Mutating a nanobody against a RelE/ParE family toxin

The target was a type II toxin-antitoxin system RelE/ParE family toxin from Thermodesulfobacteriota, or possibly one domain of it: MKKVIFYETMAGKSPVEDFLDSLSSKQAQKAAWVFCLIEELQIVPTKYLKKLVDTDDIWEVRIDFANDIFRFLGFFDGAELIILNHSCPKTILQ

The starting binder was a nanobody of 114 residues: DVQLQESGGGLVQAGGSLRLSCAASGSILLLEQIGWWRQAPGKEREFVARIDNLNDIELADSVKGRFTISIDSAENTLALQMNRLKPEDTAVYYCFAEFGREYWGQGTQVTVSS

Structure prediction before any mutation:
């Protein structure tokens, strides 16, 4: 069973959690649903979780809600998916 | 893969009611959305109703006030209650689900006679 962990700085801050806290209730519920899906399933559809090619095993969590697009980058440490930051698709491509 | 099987179609007089069911091969609660589309002869498939994973319901304007969509989580089925049926509702009704991509059932015929 996988576990999603949000990175915390040495000062105890989590930029990802701060971003999630800034979302509307519906946006936050959609994000929570995607994270729950990642934790529950052995194989997650690439619509929600995709390993980025030509990277050092970086994974992208992919969340779409109406006109909003959210992308999070992370990596697996065993069964833990460590989410480092949030991004948009164009930022990832750069 | 998600497998979907519709049931409950049939022949009904105008003004009557039918209840369609859709059984899914995995937990309906894990789907991003589940719903109904229909296709009348010679026409394109058109949206009827859906429930998403945030419990938001959307109905096509043509069926609002007449059709009700619901999930029975204990039976793991989606239902479409169709009331005040009109001849224009005659179509093959398809269950659909989204989980990474779209999945479709085989369809069930609904025929509304005047």
């Amino acid at each position: 069973m996988k576990k999603v962990i949000f990175y915390e700085t040495m000062a105890g801050k989590s930029p990802v959690e701060d971003f999630l806290d800034s979302l509307s209730s519906k946006q936050a519920q959609k994000a929570a649903w995607v994270f729950c899906l990642i934790e529950e399933l052995q194989i997650v559809p690439t619509k929600y979780l995709k390993k980025l090619v030509d990277t050092d095993d970086i994974w992208e969590v992919r969340i779409d809600f109406a006109n909003d697009i959210f992308r999070f980058l992370g990596f697996f440490d065993g069964a833990e998916l460590i989410i480092l930051n949030h991004s948009c698709p164009k930022t990832i491509l750069q | 893969d998600v497998q979907l099987q519709e049931s409950g179609g049939g022949l009904v007089q105008a003004g009557g009611s039918l209840r369609l069911s859709c059984a899914a091969s995995g937990s309906i609660l894990l789907l991003e959305q589940i719903g109904w589309w229909r296709q009348a002869p010679g026409k394109e498939r058109e949206f009827v109703a859906r429930i998403d994973n945030l419990n938001d319901i959307e109905l096509a304007d043509s069926v609002k006030g007449r059709f009700t969509i619901s999930i029975d989580s204990a039976e793991n089925t989606l239902a479409l209650q169709m009331n005040r049926l009109k001849p224009e509702d005659t179509a093959v009704y398809y269950c659909f689900a989204e989980f990474g991509r779209e999945y479709w059932g085989q369809g069930t015929q609904v025929t509304v006679s005047s």

The site combined the target's helical residues Lys26, Gln29, Lys30, Trp33, Leu37 and Glu40 with Phe65 on a strand and Leu41, Pro45, Lys47 and Tyr48 in loops. It thus offered aromatic and aliphatic surface alongside positively charged lysines. Numbering runs sequentially along each chain and follows no antibody scheme. All structures and outcomes here came from a computational model, so they are plausible predictions that no experiment has checked.

1. The first step combined Leu31→Trp in CDR1, Asn53→Tyr in CDR2 and Glu98→Trp in CDR3. Predicted binding was sharply reduced, and the starting design remained the running best. Originally, Leu31 grazed the target's Trp33, Asn53 rested against it, and Glu98 formed a salt bridge with target Lys47. The variant could not be placed reliably, perhaps because the added rings were too bulky.

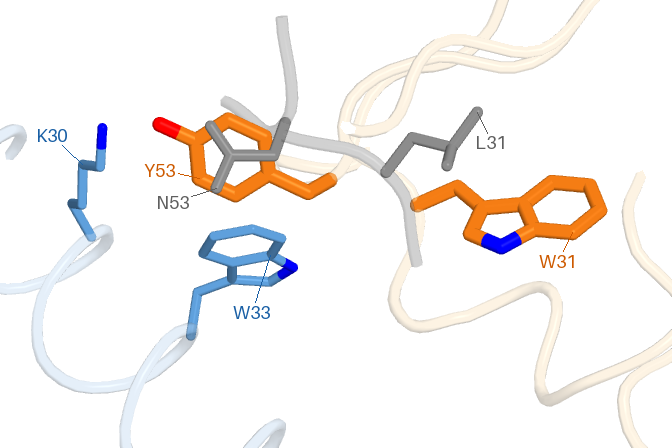
Binder mutations Asn53→Tyr and Leu31→Trp, with old side chains in gray, new ones in orange, and target Lys30 and Trp33 in blue. These views use one predicted model apiece and draw its polar contacts as dashes; the text follows the consensus of the predictions, so the two can differ.

2. Leu30→Val in CDR1 came with Glu98→Tyr, and the pair ranked higher, becoming the running best. Where Leu30 had only brushed the surface, valine settled against target Cys36, Leu37 and Glu40, and the backbone of binder Leu29 gained a hydrogen bond to target Trp33. Tyr98 gave up the Lys47 salt bridge without finding a lasting partner, and binder Glu32 lost its salt bridges and hydrogen bond.

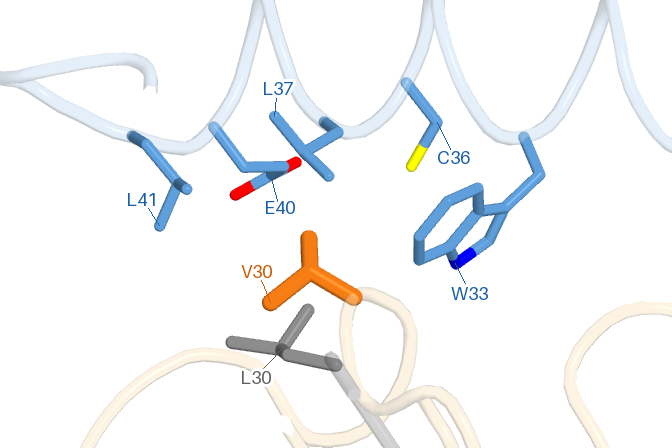
Binder Leu30→Val beside target Trp33, Cys36, Leu37, Glu40 and Leu41.

3. With Val30→Leu, predicted affinity rose, and the reversion was kept. Leucine touched the same target residues as valine, possibly filling the space better, while binder Glu32 recovered its salt bridge to target Lys47 and hydrogen bond to Tyr48. Only Glu98→Tyr now separated the running best from the start, so that mutation was favorable by itself.

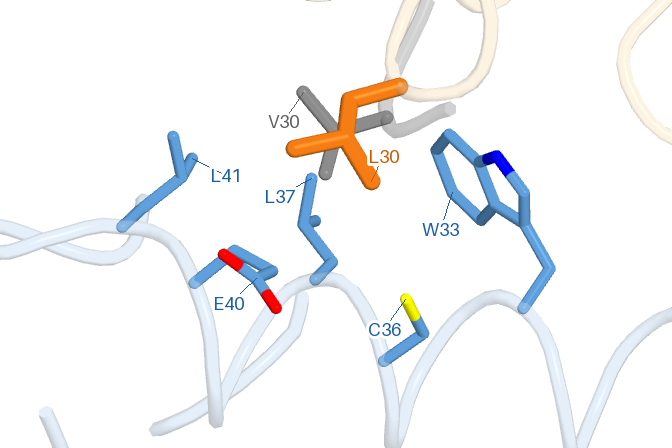
Binder Val30→Leu with target Cys36, Leu37, Glu40 and their neighbors.

4. Next door, Leu31→Val gave a poorer predicted binder and was dropped. Both side chains merely skimmed target Trp33, so the contacts did not explain the loss.

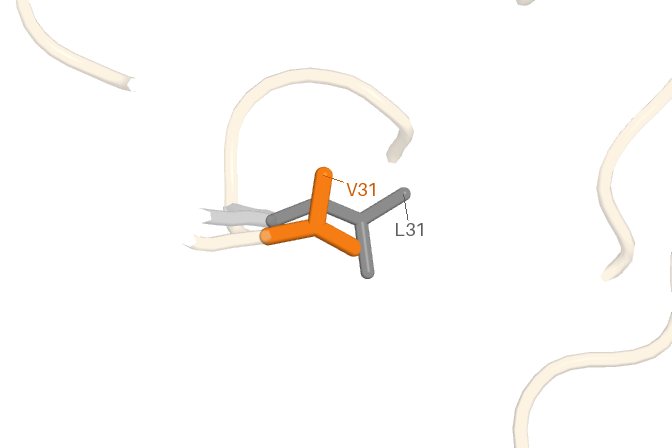
Binder Leu31→Val, with no target residue near enough to be drawn.

5. Glu32→Asp in CDR1 was predicted to diminish binding greatly and was set aside. Glutamate had lain against target Trp33 while reaching Lys47 and Tyr48, whereas the variant had no dependable binding position. Aspartate carries the same charge on a chain one carbon shorter, a reach that may have been inadequate in this background.

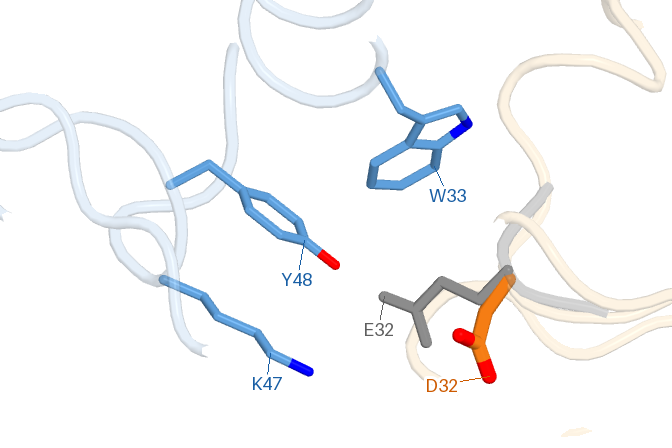
Binder Glu32→Asp, overlaid on the earlier design's pose, with target Trp33, Lys47 and Tyr48.

6. This step joined Glu32→Asp and Gln33→Glu in CDR1 with Phe99→Leu in CDR3. Predicted binding was improved, and all three were carried forward. Asp32 paired with target Lys30 in place of Lys47 and kept the hydrogen bond to Tyr48, while binder position 33 made no persistent contact before or after. Leu99 retained target Trp33 and Leu37 but exchanged Leu41 and Pro45 for Tyr48. Elsewhere in the binder, Tyr98 came to rest on target Lys47, the Gly100 backbone hydrogen-bonded to Tyr48, and Leu30 left Cys36. Aspartate's value apparently depended on its companions, perhaps because the smaller Leu99 let the loops sit differently.

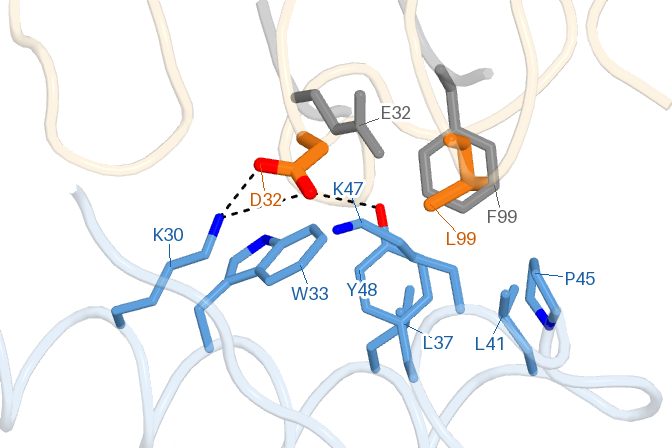
Binder Phe99→Leu and Glu32→Asp among target residues including Lys30, Trp33, Leu37 and Tyr48.

7. Gly100→Trp in CDR3 ranked far lower and was discarded. Glycine had offered its backbone to target Tyr48, and with tryptophan no convincing complex emerged. That close approach may require glycine's small size or its unusual backbone freedom.

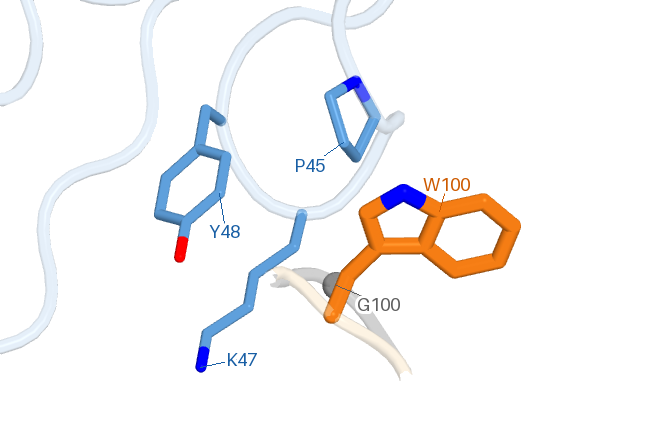
Binder Gly100→Trp near target Pro45, Lys47 and Tyr48.

8. Leu30→Met, Asp56→Leu in CDR2 and Leu99→Asn were tried together. Predicted affinity fell steeply, leaving the running best unchanged. Both original leucines had touched target Leu37, and Asp56 had formed a salt bridge with Lys26. The variant's placement was uncertain, and either the lost charge or a polar amide facing hydrophobic surface could have contributed.

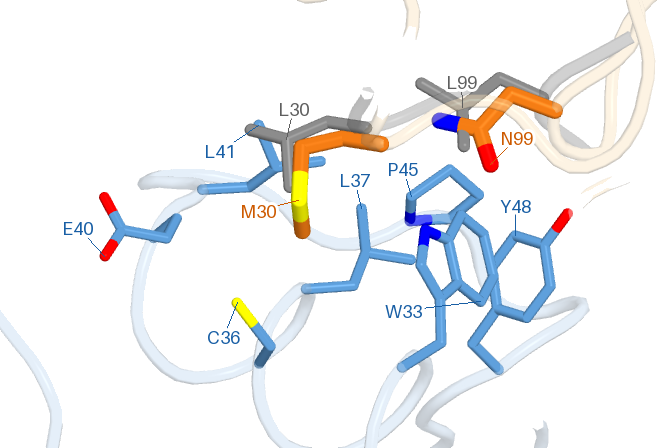
Binder Leu30→Met and Leu99→Asn, superimposed on the earlier pose, near target Trp33, Leu37, Glu40 and Tyr48.

9. Asp32→Glu, Asn53→Pro and Tyr98→Glu made a much poorer predicted binder, and none was retained. Glu32 turned from target Lys30 to Lys47 and lost Trp33, which Pro53 still touched. Glu98 found no steady partner, and binder Leu99 and Gly100 both lost target Tyr48. This suggested a loosened CDR3, though no single mutation could be blamed.

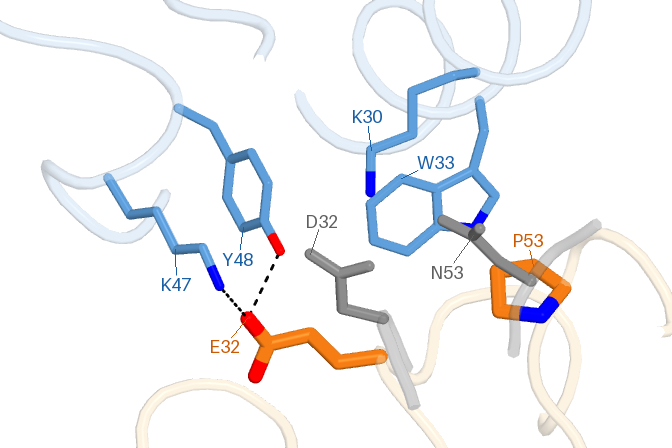
Binder Asp32→Glu and Asn53→Pro with target Lys30, Trp33, Lys47 and Tyr48.

10. After Asn53→Gln, predicted binding was essentially unchanged, so asparagine stayed. The longer amide kept target Trp33 and reached Lys30, but binder Leu54 lost its own contact with that lysine. The gain and loss may have cancelled out.

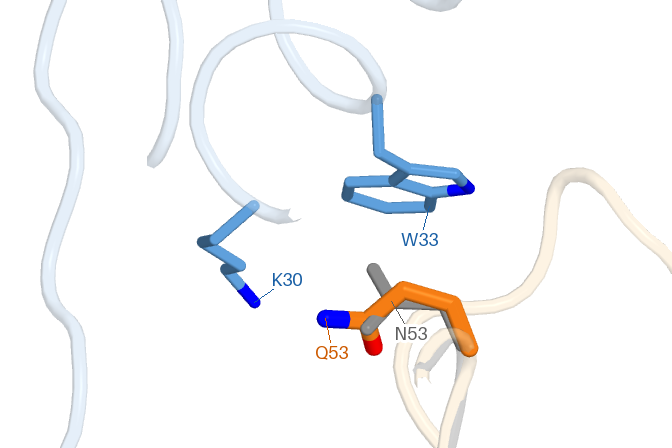
Binder Asn53→Gln beside target Lys30 and Trp33.

11. Pairing Leu30→Asp with Gly100→Asn was predicted to diminish binding severely, and the running best stood. Leu30 had leaned on target Leu37 and Glu40, and Gly100 had bonded to Tyr48, but the variant had no trustworthy fit. Repulsion between aspartate and Glu40 was one plausible cause, and crowding at position 100 another.

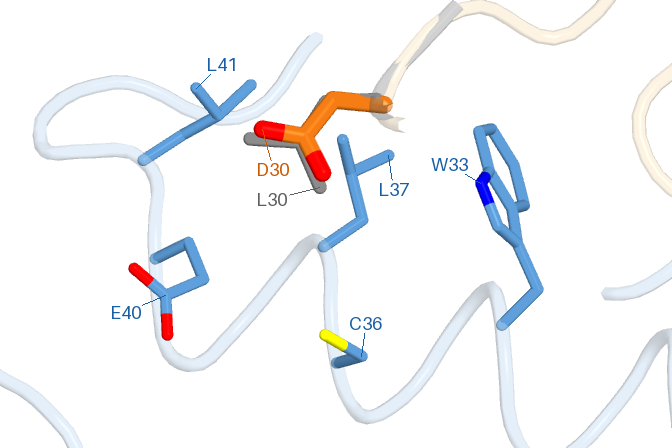
Binder Leu30→Asp, laid onto the earlier pose, facing target Trp33, Cys36, Leu37, Glu40 and Leu41.

12. Leu30→Val with Asp56→Thr ranked much lower and was not kept. Val30 only grazed target Trp33 and Leu37, and neutral Thr56 made a glancing contact with Lys26 in place of the salt bridge. Binder Leu29 also lost its hydrogen bond to target Trp33. Weaker packing and the missing charge probably both mattered.

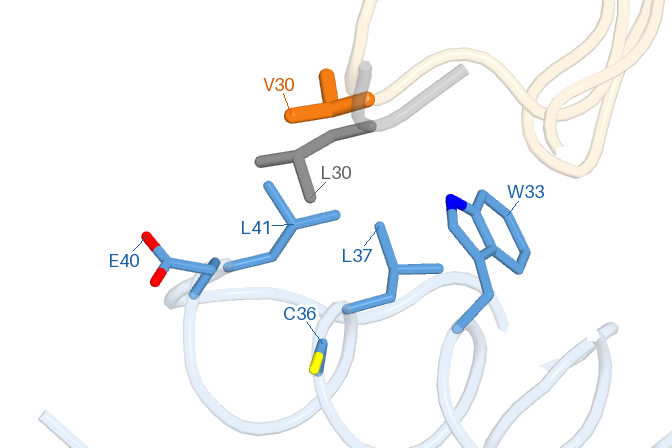
Binder Leu30→Val shown with target Trp33, Leu37, Glu40 and nearby residues.

13. The next step brought Leu29→Met in CDR1, Tyr98→Trp and Leu99→Tyr. Predicted binding was greatly reduced, and all were dropped. The original residues had engaged target Trp33, Leu37, Lys47 and Tyr48, whereas the variant could not be positioned with confidence. Larger side chains at adjacent CDR3 positions may have overfilled the space.

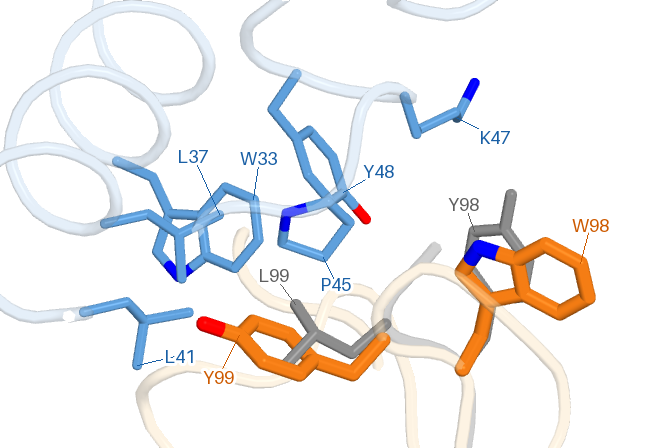
Binder Leu99→Tyr and Tyr98→Trp, overlaid on the earlier pose, near target Trp33, Leu37, Lys47 and Tyr48.

14. With Leu31→Ile, Asp56→Asn and Leu99→Phe, predicted affinity fell a long way, so the running best held. No reliable arrangement was found. Asparagine removed the charge that had paired with target Lys26, and isoleucine introduced branching near the backbone, as valine had in step 4. Phenylalanine had been accommodated earlier, but might have suited the Asp32 background less well.

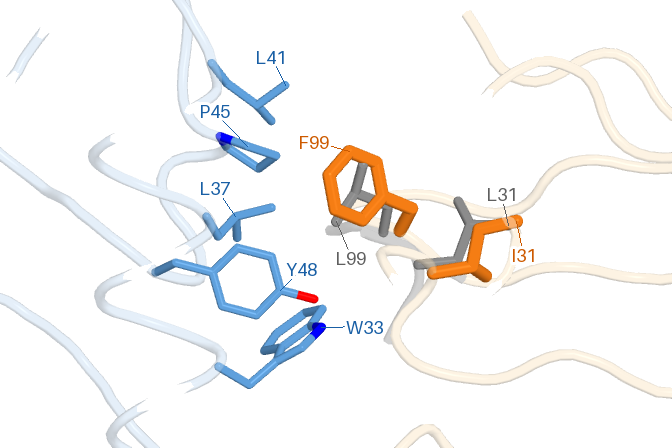
Binder Leu99→Phe and Leu31→Ile with target Trp33, Leu37, Leu41, Pro45 and Tyr48.

15. Leu99→Ile and Gly100→Ser yielded a far poorer predicted binder and were rejected. Leucine and glycine had both engaged target Tyr48, and their replacements left the binding geometry unresolved. Even modest changes of shape seemed hard to fit into this stretch of CDR3.

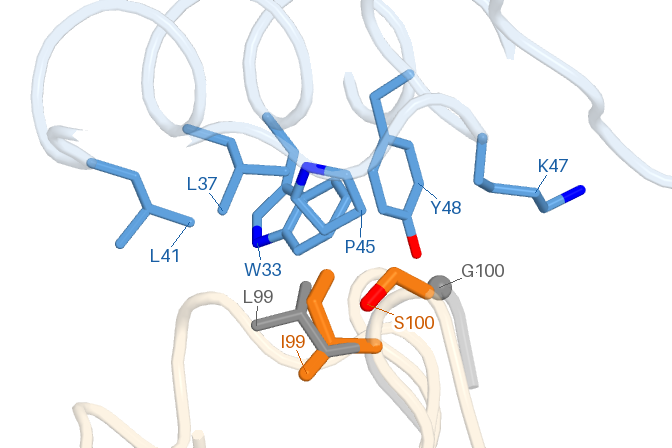
Binder Leu99→Ile and Gly100→Ser, superimposed on the earlier pose, near target Trp33, Leu37, Pro45 and Tyr48.

16. Asn53→Ser was predicted to boost binding and joined the running best. Serine kept asparagine's contact with target Trp33 and added a hydrogen bond to Lys30. Unlike glutamine, it left binder Leu54 against that lysine, which suggested that a small hydroxyl could add a bond without displacing its neighbor.

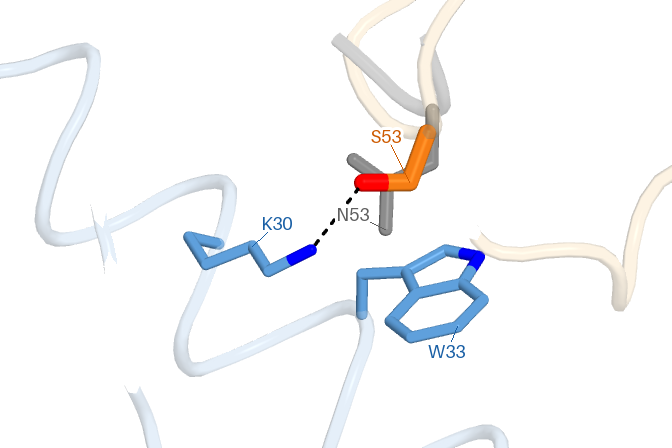
Binder Asn53→Ser beside target Lys30 and Trp33.

The best design overall came from step 16 and ranked far higher than the start, with a confidently modelled interface. It carried Glu32→Asp, Gln33→Glu, Asn53→Ser, Glu98→Tyr and Phe99→Leu: DVQLQESGGGLVQAGGSLRLSCAASGSILLLDEIGWWRQAPGKEREFVARIDSLNDIELADSVKGRFTISIDSAENTLALQMNRLKPEDTAVYYCFAYLGREYWGQGTQVTVSS

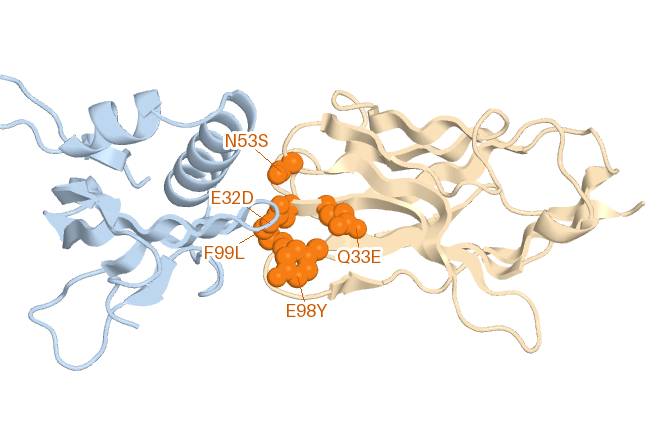
The whole final complex, with the target in pale blue, the binder in pale orange and side chains differing from the start as orange spheres.

What, then, did this target want from a binder? In CDR1, the predictions favored Leu30 against target Leu37 and Glu40, the Leu29 backbone bonded to Trp33, and leucine over valine at 31. Asp32 linked target Lys30 and Tyr48, but was favored only when it arrived with binder Glu33 and Leu99. In CDR2, the preferred residues were a small, polar Ser53 for target Lys30 and an acidic Asp56 for Lys26, while hydrophobic Leu54, never varied, covered target Lys26, Gln29, Lys30 and Phe65. In CDR3, they were aromatic Tyr98 against target Lys47, aliphatic Leu99 against Leu37 and Tyr48, and Gly100 with its backbone bonded to Tyr48.

The predictions argued against replacing binder Gly100, especially with anything bulky. Variants that removed the charge at 56, put an acid at 30 or placed tryptophan at 98 also ranked far lower, although those mutations were only tried in combination with others.